# Substitutions in a nanobody against the bacterial toxin RelG

Target, toxin RelG: MAWTIKYSDTALKELKKLDKGAAREILDYLDKKIAVLDDPTTAGKGLSGKLATLWRYRVRDMRVICHIDKGEVTVLVLRVAHRSKVYDDEKQIADKAAEDVATFQKERQEENEKAEQEAGQQKTDQT

Starting nanobody, numbered sequentially along the chain: QVQLQESGGGLVQAGGSLRLSCAASGHTPSLEIMGWFRQAPGKEREFVGAISLSDGRTSYADSVKDRFTISRDNAKNTVYLEMNNLKPEDTAVYYCAASLDRKARVSDEGEYFYWGQGTQVTVSS

Computed backbone of the complex, before any changes:
Amino acid sequence: MAWTIKYSDTALKELKKLDKGAAREILDYLDKKIAVLDDPTTAGKGLSGKLATLWRYRVRDMRVICHIDKGEVTVLVLRVAHRSKVYDDEKQIADKAAEDVATFQKERQEENEKAEQEAGQQKTDQT
Amino acid sequence: QVQLQESGGGLVQAGGSLRLSCAASGHTPSLEIMGWFRQAPGKEREFVGAISLSDGRTSYADSVKDRFTISRDNAKNTVYLEMNNLKPEDTAVYYCAASLDRKARVSDEGEYFYWGQGTQVTVSS
């Protein structure tokens, strides 16, 4: 079973600001190590305090903060930052993470509804 | 490991047609956009076109508009570039690329996180 890796807008902006090699290492770690696990929580660590619903992975001196949605079999990457910056304001991080998770869940529901509609209306153009 | 593999390149006469394929393999994160770029010898790599994997919308560089068509087969994780009315100036190595950002500026190479190794297209007069 393979997990889908998705990225929030915040995480994408952070990845684009990184050195290309660092961004590649993070992408590869998630694709090669995390996505192939039966349970992504067998690696990394759960966070505590205001971030207690989130999961963290380490890639060199970078931190990758995720929401793991077992129902959608998806790891949603919320933050990618240097370890010295990733926890600067836990309340603000928690609030933004909750917003990003809600956006992800809404978009997944809309995608699932669209896919079901298209499967029911599928036409084959064989000409 | 995500890999993009182009295929379908080759030699074709001017005015002819060719269809390139780009297959995504390995564990694929949720790819949002597939793009095509090309690089002729001695020139900078340039945007050819792109397709959104979520809604199928396409965009094209002006130089290939109306001659090239991008389509997708999501079941095979494959995107196609159909090239018609080919001209010698279309000769290049063609690269497929993928972005994770559905809001990407599709003509900007910096928006693409994964790249294929390229396939040669040569158009003879």

All structures and binding outcomes here are computed predictions, and none has been tested experimentally.

## CDR3 and its neighboring loops

The first trial changes K to P at position 103 in CDR3, and predicted affinity is far lower. K103 forms a salt bridge with target D9, whereas the variant has no reliably modelled binding mode. Beyond removing the charge, proline restricts the backbone, which may distort the loop. The starting sequence remains the working design.

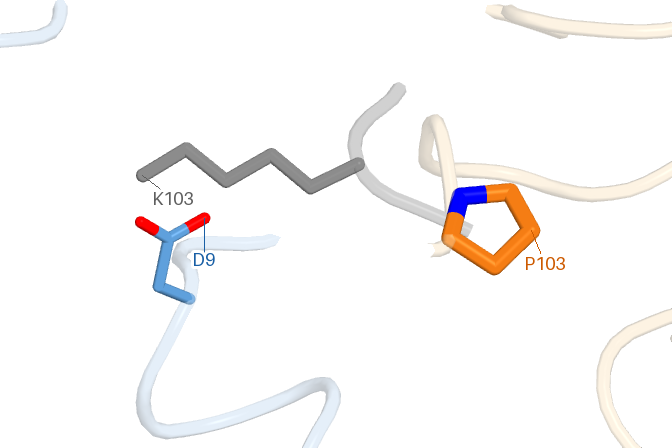
K to P at position 103, overlaid on the earlier pose near target D9, with the old side chain gray, the new one orange and target residues blue. Here and below, any dashes link polar atoms that lie close in one sampled model; the text goes by what most predictions agree on, which may be fewer bonds.

T to P at position 28 in CDR1 is predicted to be neutral and is not kept. Neither residue makes lasting contact with RelG, although elsewhere the backbone hydrogen bond between binder F113 and target R24 disappears.

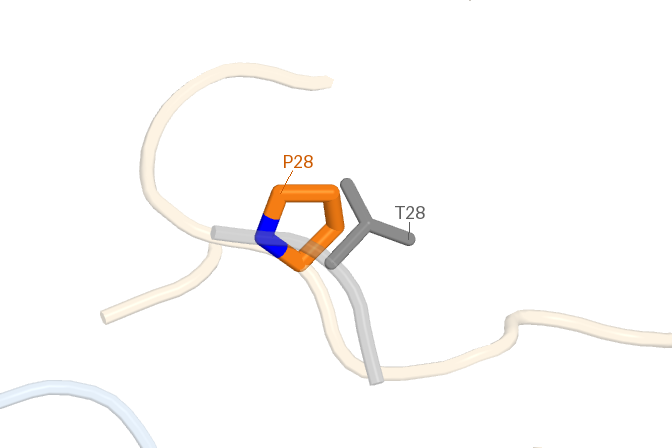
T to P at position 28, with no target residue near enough to draw.

Next, S to Y at position 54 in CDR2 comes with L to M at position 100 in CDR3. The calculation favors the pair, and both enter the working design. S54 has no stable contact, but Y54 makes a backbone hydrogen bond with target K114. M100 keeps leucine's contact with target Y7 and also reaches L12, plausibly because its side chain is longer and more flexible. Binder R102 gains a salt bridge with target E111, while binder F113 loses contact with L12. This trial cannot divide the credit between the substitutions.

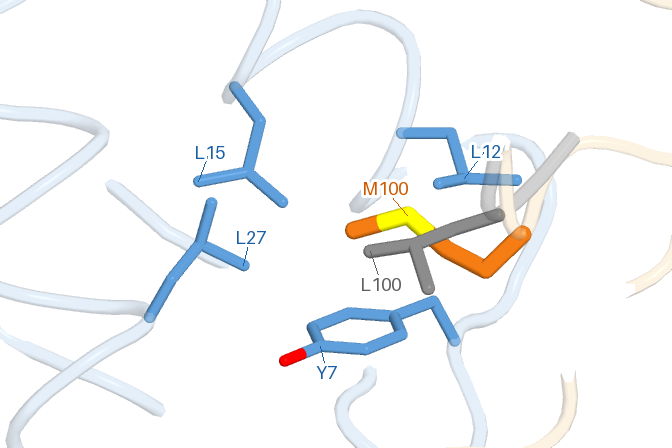
L to M at position 100, with target Y7, L12, L15 and L27.

On this new background, T to P at position 28 is tried again. Predicted affinity is higher, and the proline is kept. There is still no persistent target contact here, so the contacts do not explain the gain. Stiffening of CDR1 is possible, but any benefit seems to depend on context.

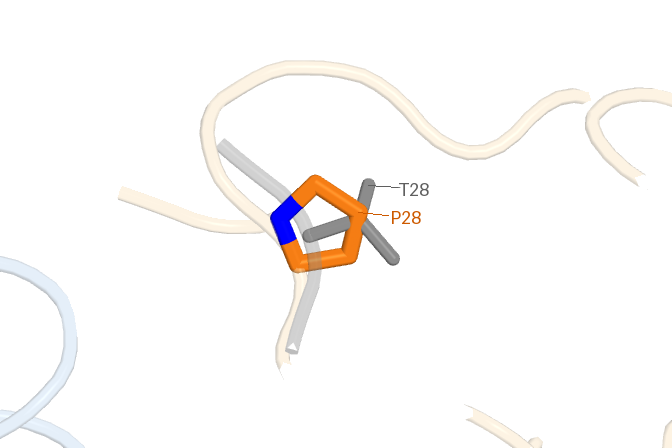
T to P at position 28 on the updated design, with no target residue in drawing range.

## CDR3 against the helices around L12 and L27

Combining D to I at position 101 with F to G at position 113 is predicted to be strongly deleterious, and the pair is dropped. In the working design, D101 rests against target L12 and pairs with K16, though it lies near the like-charged D9. F113 sits against target L15, K16 and L27. The variant yields no dependable complex. Removing a large ring from a hydrophobic patch is a likely cost, but either substitution could contribute.

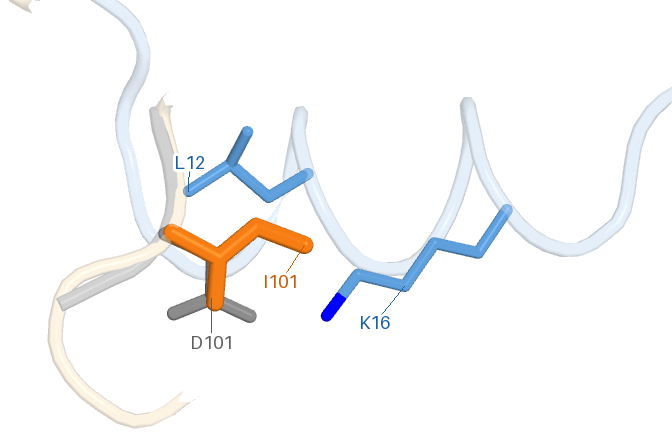
D to I at position 101, overlaid on the earlier pose, with target L12 and K16.

The calculation strongly disfavors M to V at position 100 together with F to Q at position 113, so neither is retained. No trustworthy binding mode emerges. Valine is shorter than the methionine spanning target Y7 and L12, and polar glutamine is probably a poor partner for L15 and L27.

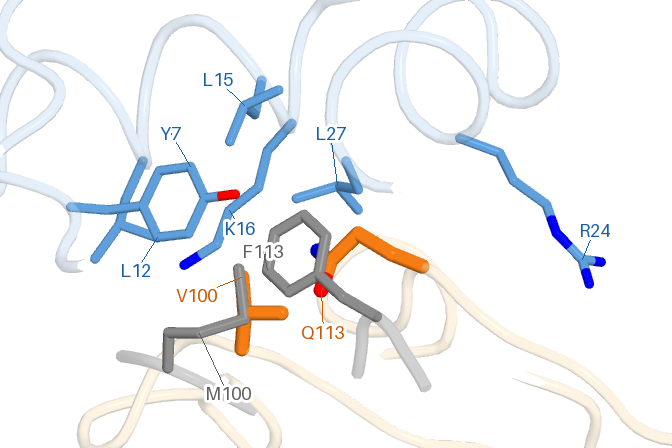
M to V at position 100 and F to Q at position 113, with target Y7, L12, L15, K16, R24 and L27.

With D to G at position 101 alone, predicted affinity is higher, and this becomes the working design. Glycine only grazes target L12 and gives up the salt bridge to K16, but binder D108 now pairs with that lysine. Binder H27 gains a hydrogen bond to the backbone of target W3, and binder R102 settles against target E107. Relief of repulsion from D9, or extra loop freedom, may explain the gain. It also suggests that losing the aspartate is not what undermines the earlier isoleucine variant.

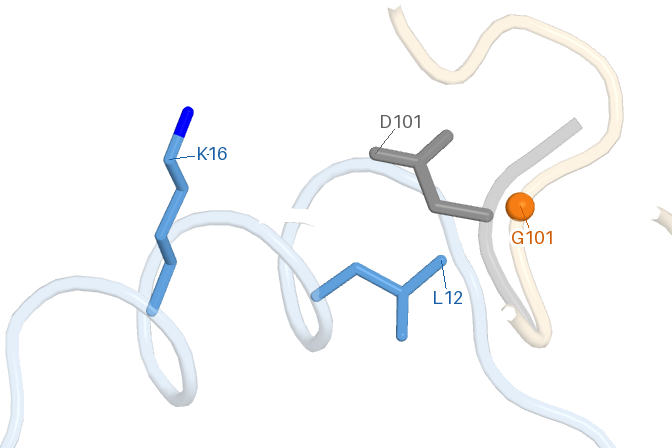
D to G at position 101, with target L12 and K16.

M to L at position 100 plus F to L at position 113 gives much lower predicted affinity and is discarded. L100 still touches target Y7 and L12. L113 retains L15, L27 and the backbone hydrogen bond with R24, but no longer covers K16. The binder's H27 bond to W3 and D108 bridge to K16 also vanish. Hydrophobicity alone appears insufficient for this pair of positions, where shape and reach probably matter too.

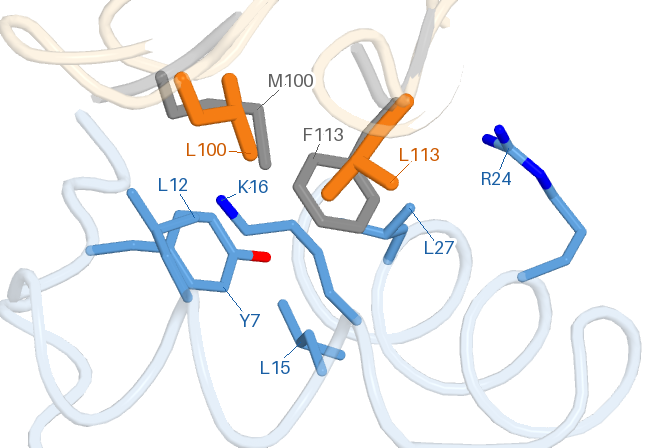
M to L at position 100 and F to L at position 113, with target Y7, L12, L15, K16, R24 and L27.

## The target's C-terminal helix and N-terminal strand

Reverting Y to S at position 54 is predicted to be deleterious, so tyrosine stays. In the working design, Y54 lies against target E111 in addition to bonding with K114, and serine sustains neither contact. Binder R102 also loses target E107 and E111, and binder D108 loses K16. This single substitution isolates the value of the tyrosine, which may help seat the nanobody on the C-terminal helix.

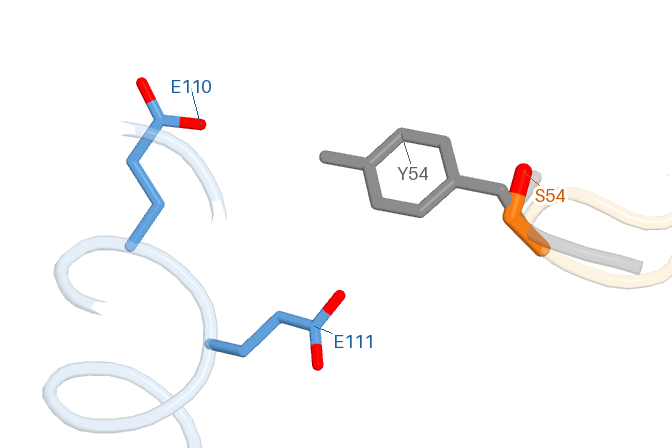
Y to S at position 54, with target E110 and E111.

K to N at position 103 leaves predicted affinity about the same and is not adopted. The lysine by now only brushes target D9, while asparagine hydrogen-bonds to it. Charge seems dispensable here, which points toward backbone restriction as the problem with proline.

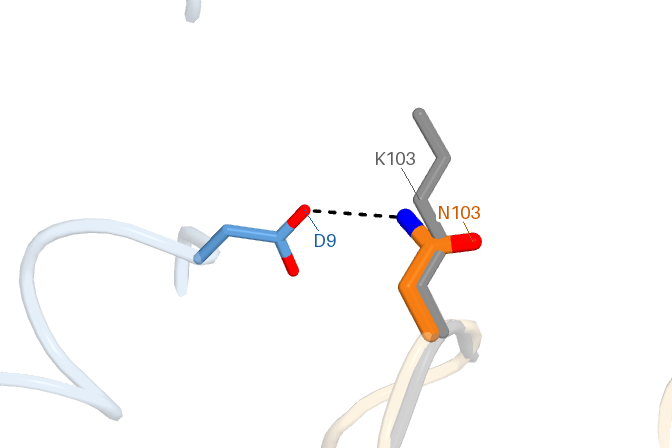
K to N at position 103, with target D9.

Pairing H to L at position 27 in CDR1 with G to W at position 110 in CDR3 is disfavored by the calculation, and the working design stands. H27 contacts target A2 and A35 and hydrogen-bonds to the W3 backbone. Leucine cannot make that side-chain bond and holds no lasting contact. CDR1 appears to shift, with binder P28 engaging target I5, D31 and A35 as binder P29 leaves I5. W110, like glycine, scarcely reaches target K16, and the binder's R102 contact with E107 and D108 bridge to K16 are lost. Either substitution could be responsible.

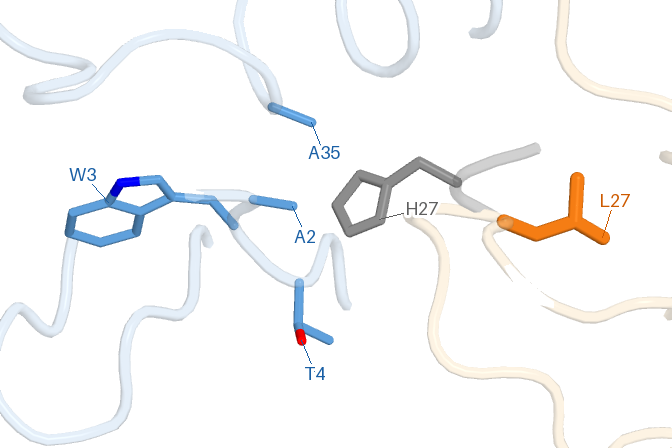
H to L at position 27, with target A2, W3, T4 and A35.

Predicted affinity is lower for R to H at position 102, so arginine remains. Despite lying near the like-charged target K6, R102 contacts target E107 and forms a salt bridge with target E111. Histidine, shorter and mostly uncharged, only skims E107. This acidic surface seems to suit a long, positive side chain.

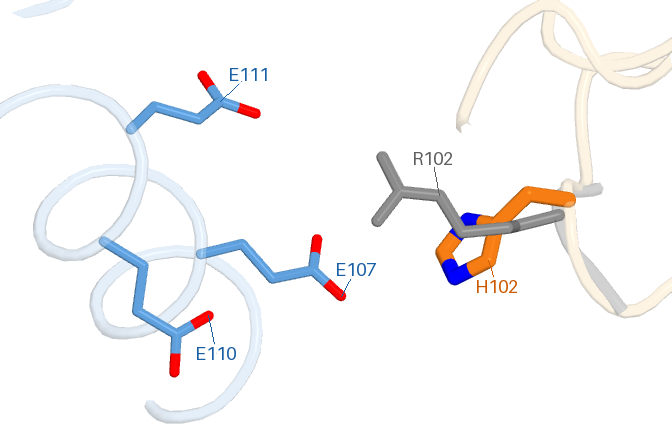
R to H at position 102, with target E107, E110 and E111.

E to D at position 32 in CDR1, made with Y to N at position 54, is strongly disfavored by the calculation and is set aside. E32 forms a salt bridge with target K6, albeit close to the acidic target E111. Aspartate, one methylene shorter, apparently cannot reach, and N54 keeps none of tyrosine's contacts. Binder F113 regains target L12, but binder D108 loses K16. The tyrosine is already predicted to matter, so the separate cost at position 32 is uncertain.

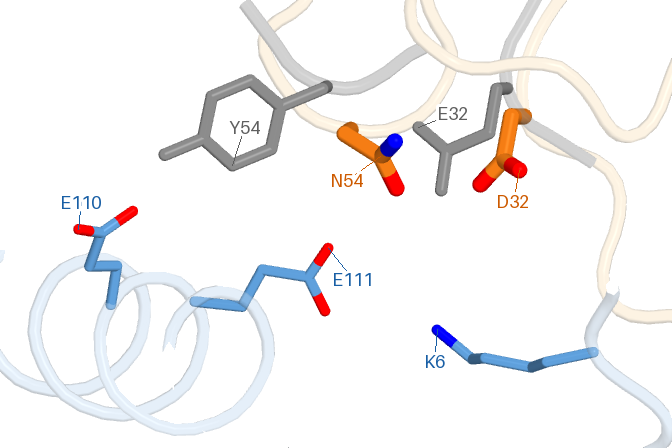
E to D at position 32 and Y to N at position 54, with target K6, E110 and E111.

In CDR2, Y to D at position 54 with D to N at position 55 is predicted to be deleterious and is not carried forward. D55 has only marginal contact with target K114, and neither new residue engages RelG steadily. Binder Q1 gains a hydrogen bond to target K32, but binder E32 loses K6 and binder R102 loses E107. As with serine and asparagine, a small polar residue at position 54 seems unable to replace the ring.

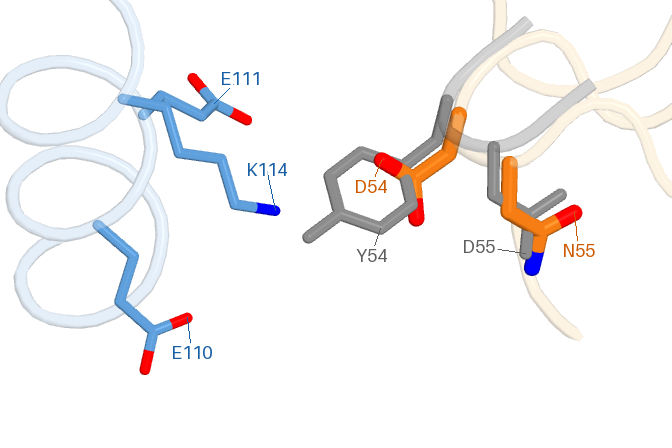
Y to D at position 54 and D to N at position 55, with target E110, E111 and K114.

## CDR3 beside target Y7 and K16

M to I at position 100 with D to Y at position 108 gives far lower predicted affinity and is not kept. Isoleucine still contacts target Y7 and L12, but Y108 loses aspartate's salt bridge to K16 and finds no replacement. Binder V2, H27 and R102 also lose interactions with target D31, W3 and E107, respectively. The missing charge or the branched side chain at position 100 may shift the whole interface.

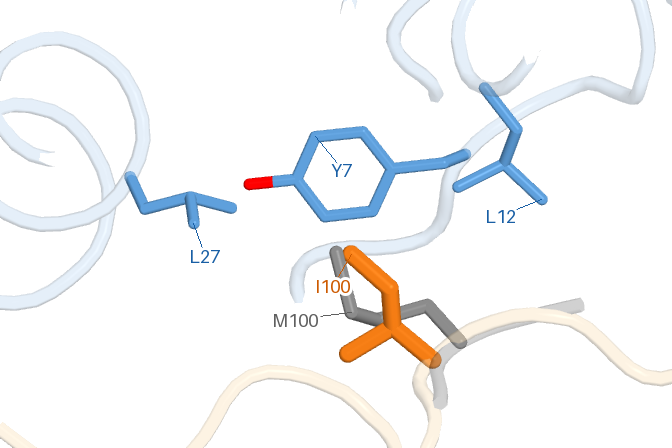
M to I at position 100, with target Y7, L12 and L27.

## What RelG wants from a binder

The best design overall carries T to P at position 28, S to Y at position 54, L to M at position 100 and D to G at position 101. Its interface is modelled with confidence, and its predicted affinity is far higher than at the start.

Its sequence: QVQLQESGGGLVQAGGSLRLSCAASGHPPSLEIMGWFRQAPGKEREFVGAISLYDGRTSYADSVKDRFTISRDNAKNTVYLEMNNLKPEDTAVYYCAASMGRKARVSDEGEYFYWGQGTQVTVSS

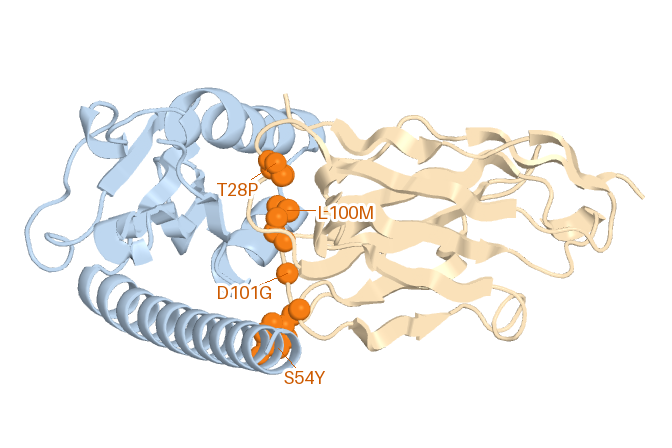
The final complex, with the target pale blue, the binder pale orange and side chains that differ from the start as orange spheres.

The predictions favor hydrophobic CDR3 residues over target Y7, L12, L15 and L27, with flexible M100 and aromatic F113 preferred, though neither is varied alone. Binder Y114 adds contact with L27 and a hydrogen bond to D31. At the C-terminal helix, single substitutions support the large ring of binder Y54 and the long, positive R102.

Around these, the favored design presents binder D108 and E111 to target K16, and binder E32 to target K6. Binder H27 and S30 hydrogen-bond to the target backbone at W3 and I5. Glycine is preferred over aspartate at binder position 101, and proline at 28 helps in one background.

The calculations argue against proline at binder position 103, small polar residues at 54 and histidine at 102. On the weaker evidence of paired substitutions, they also discourage shrinking F113 or E32, branching at position 100, and replacing H27 or D108 with hydrophobic residues.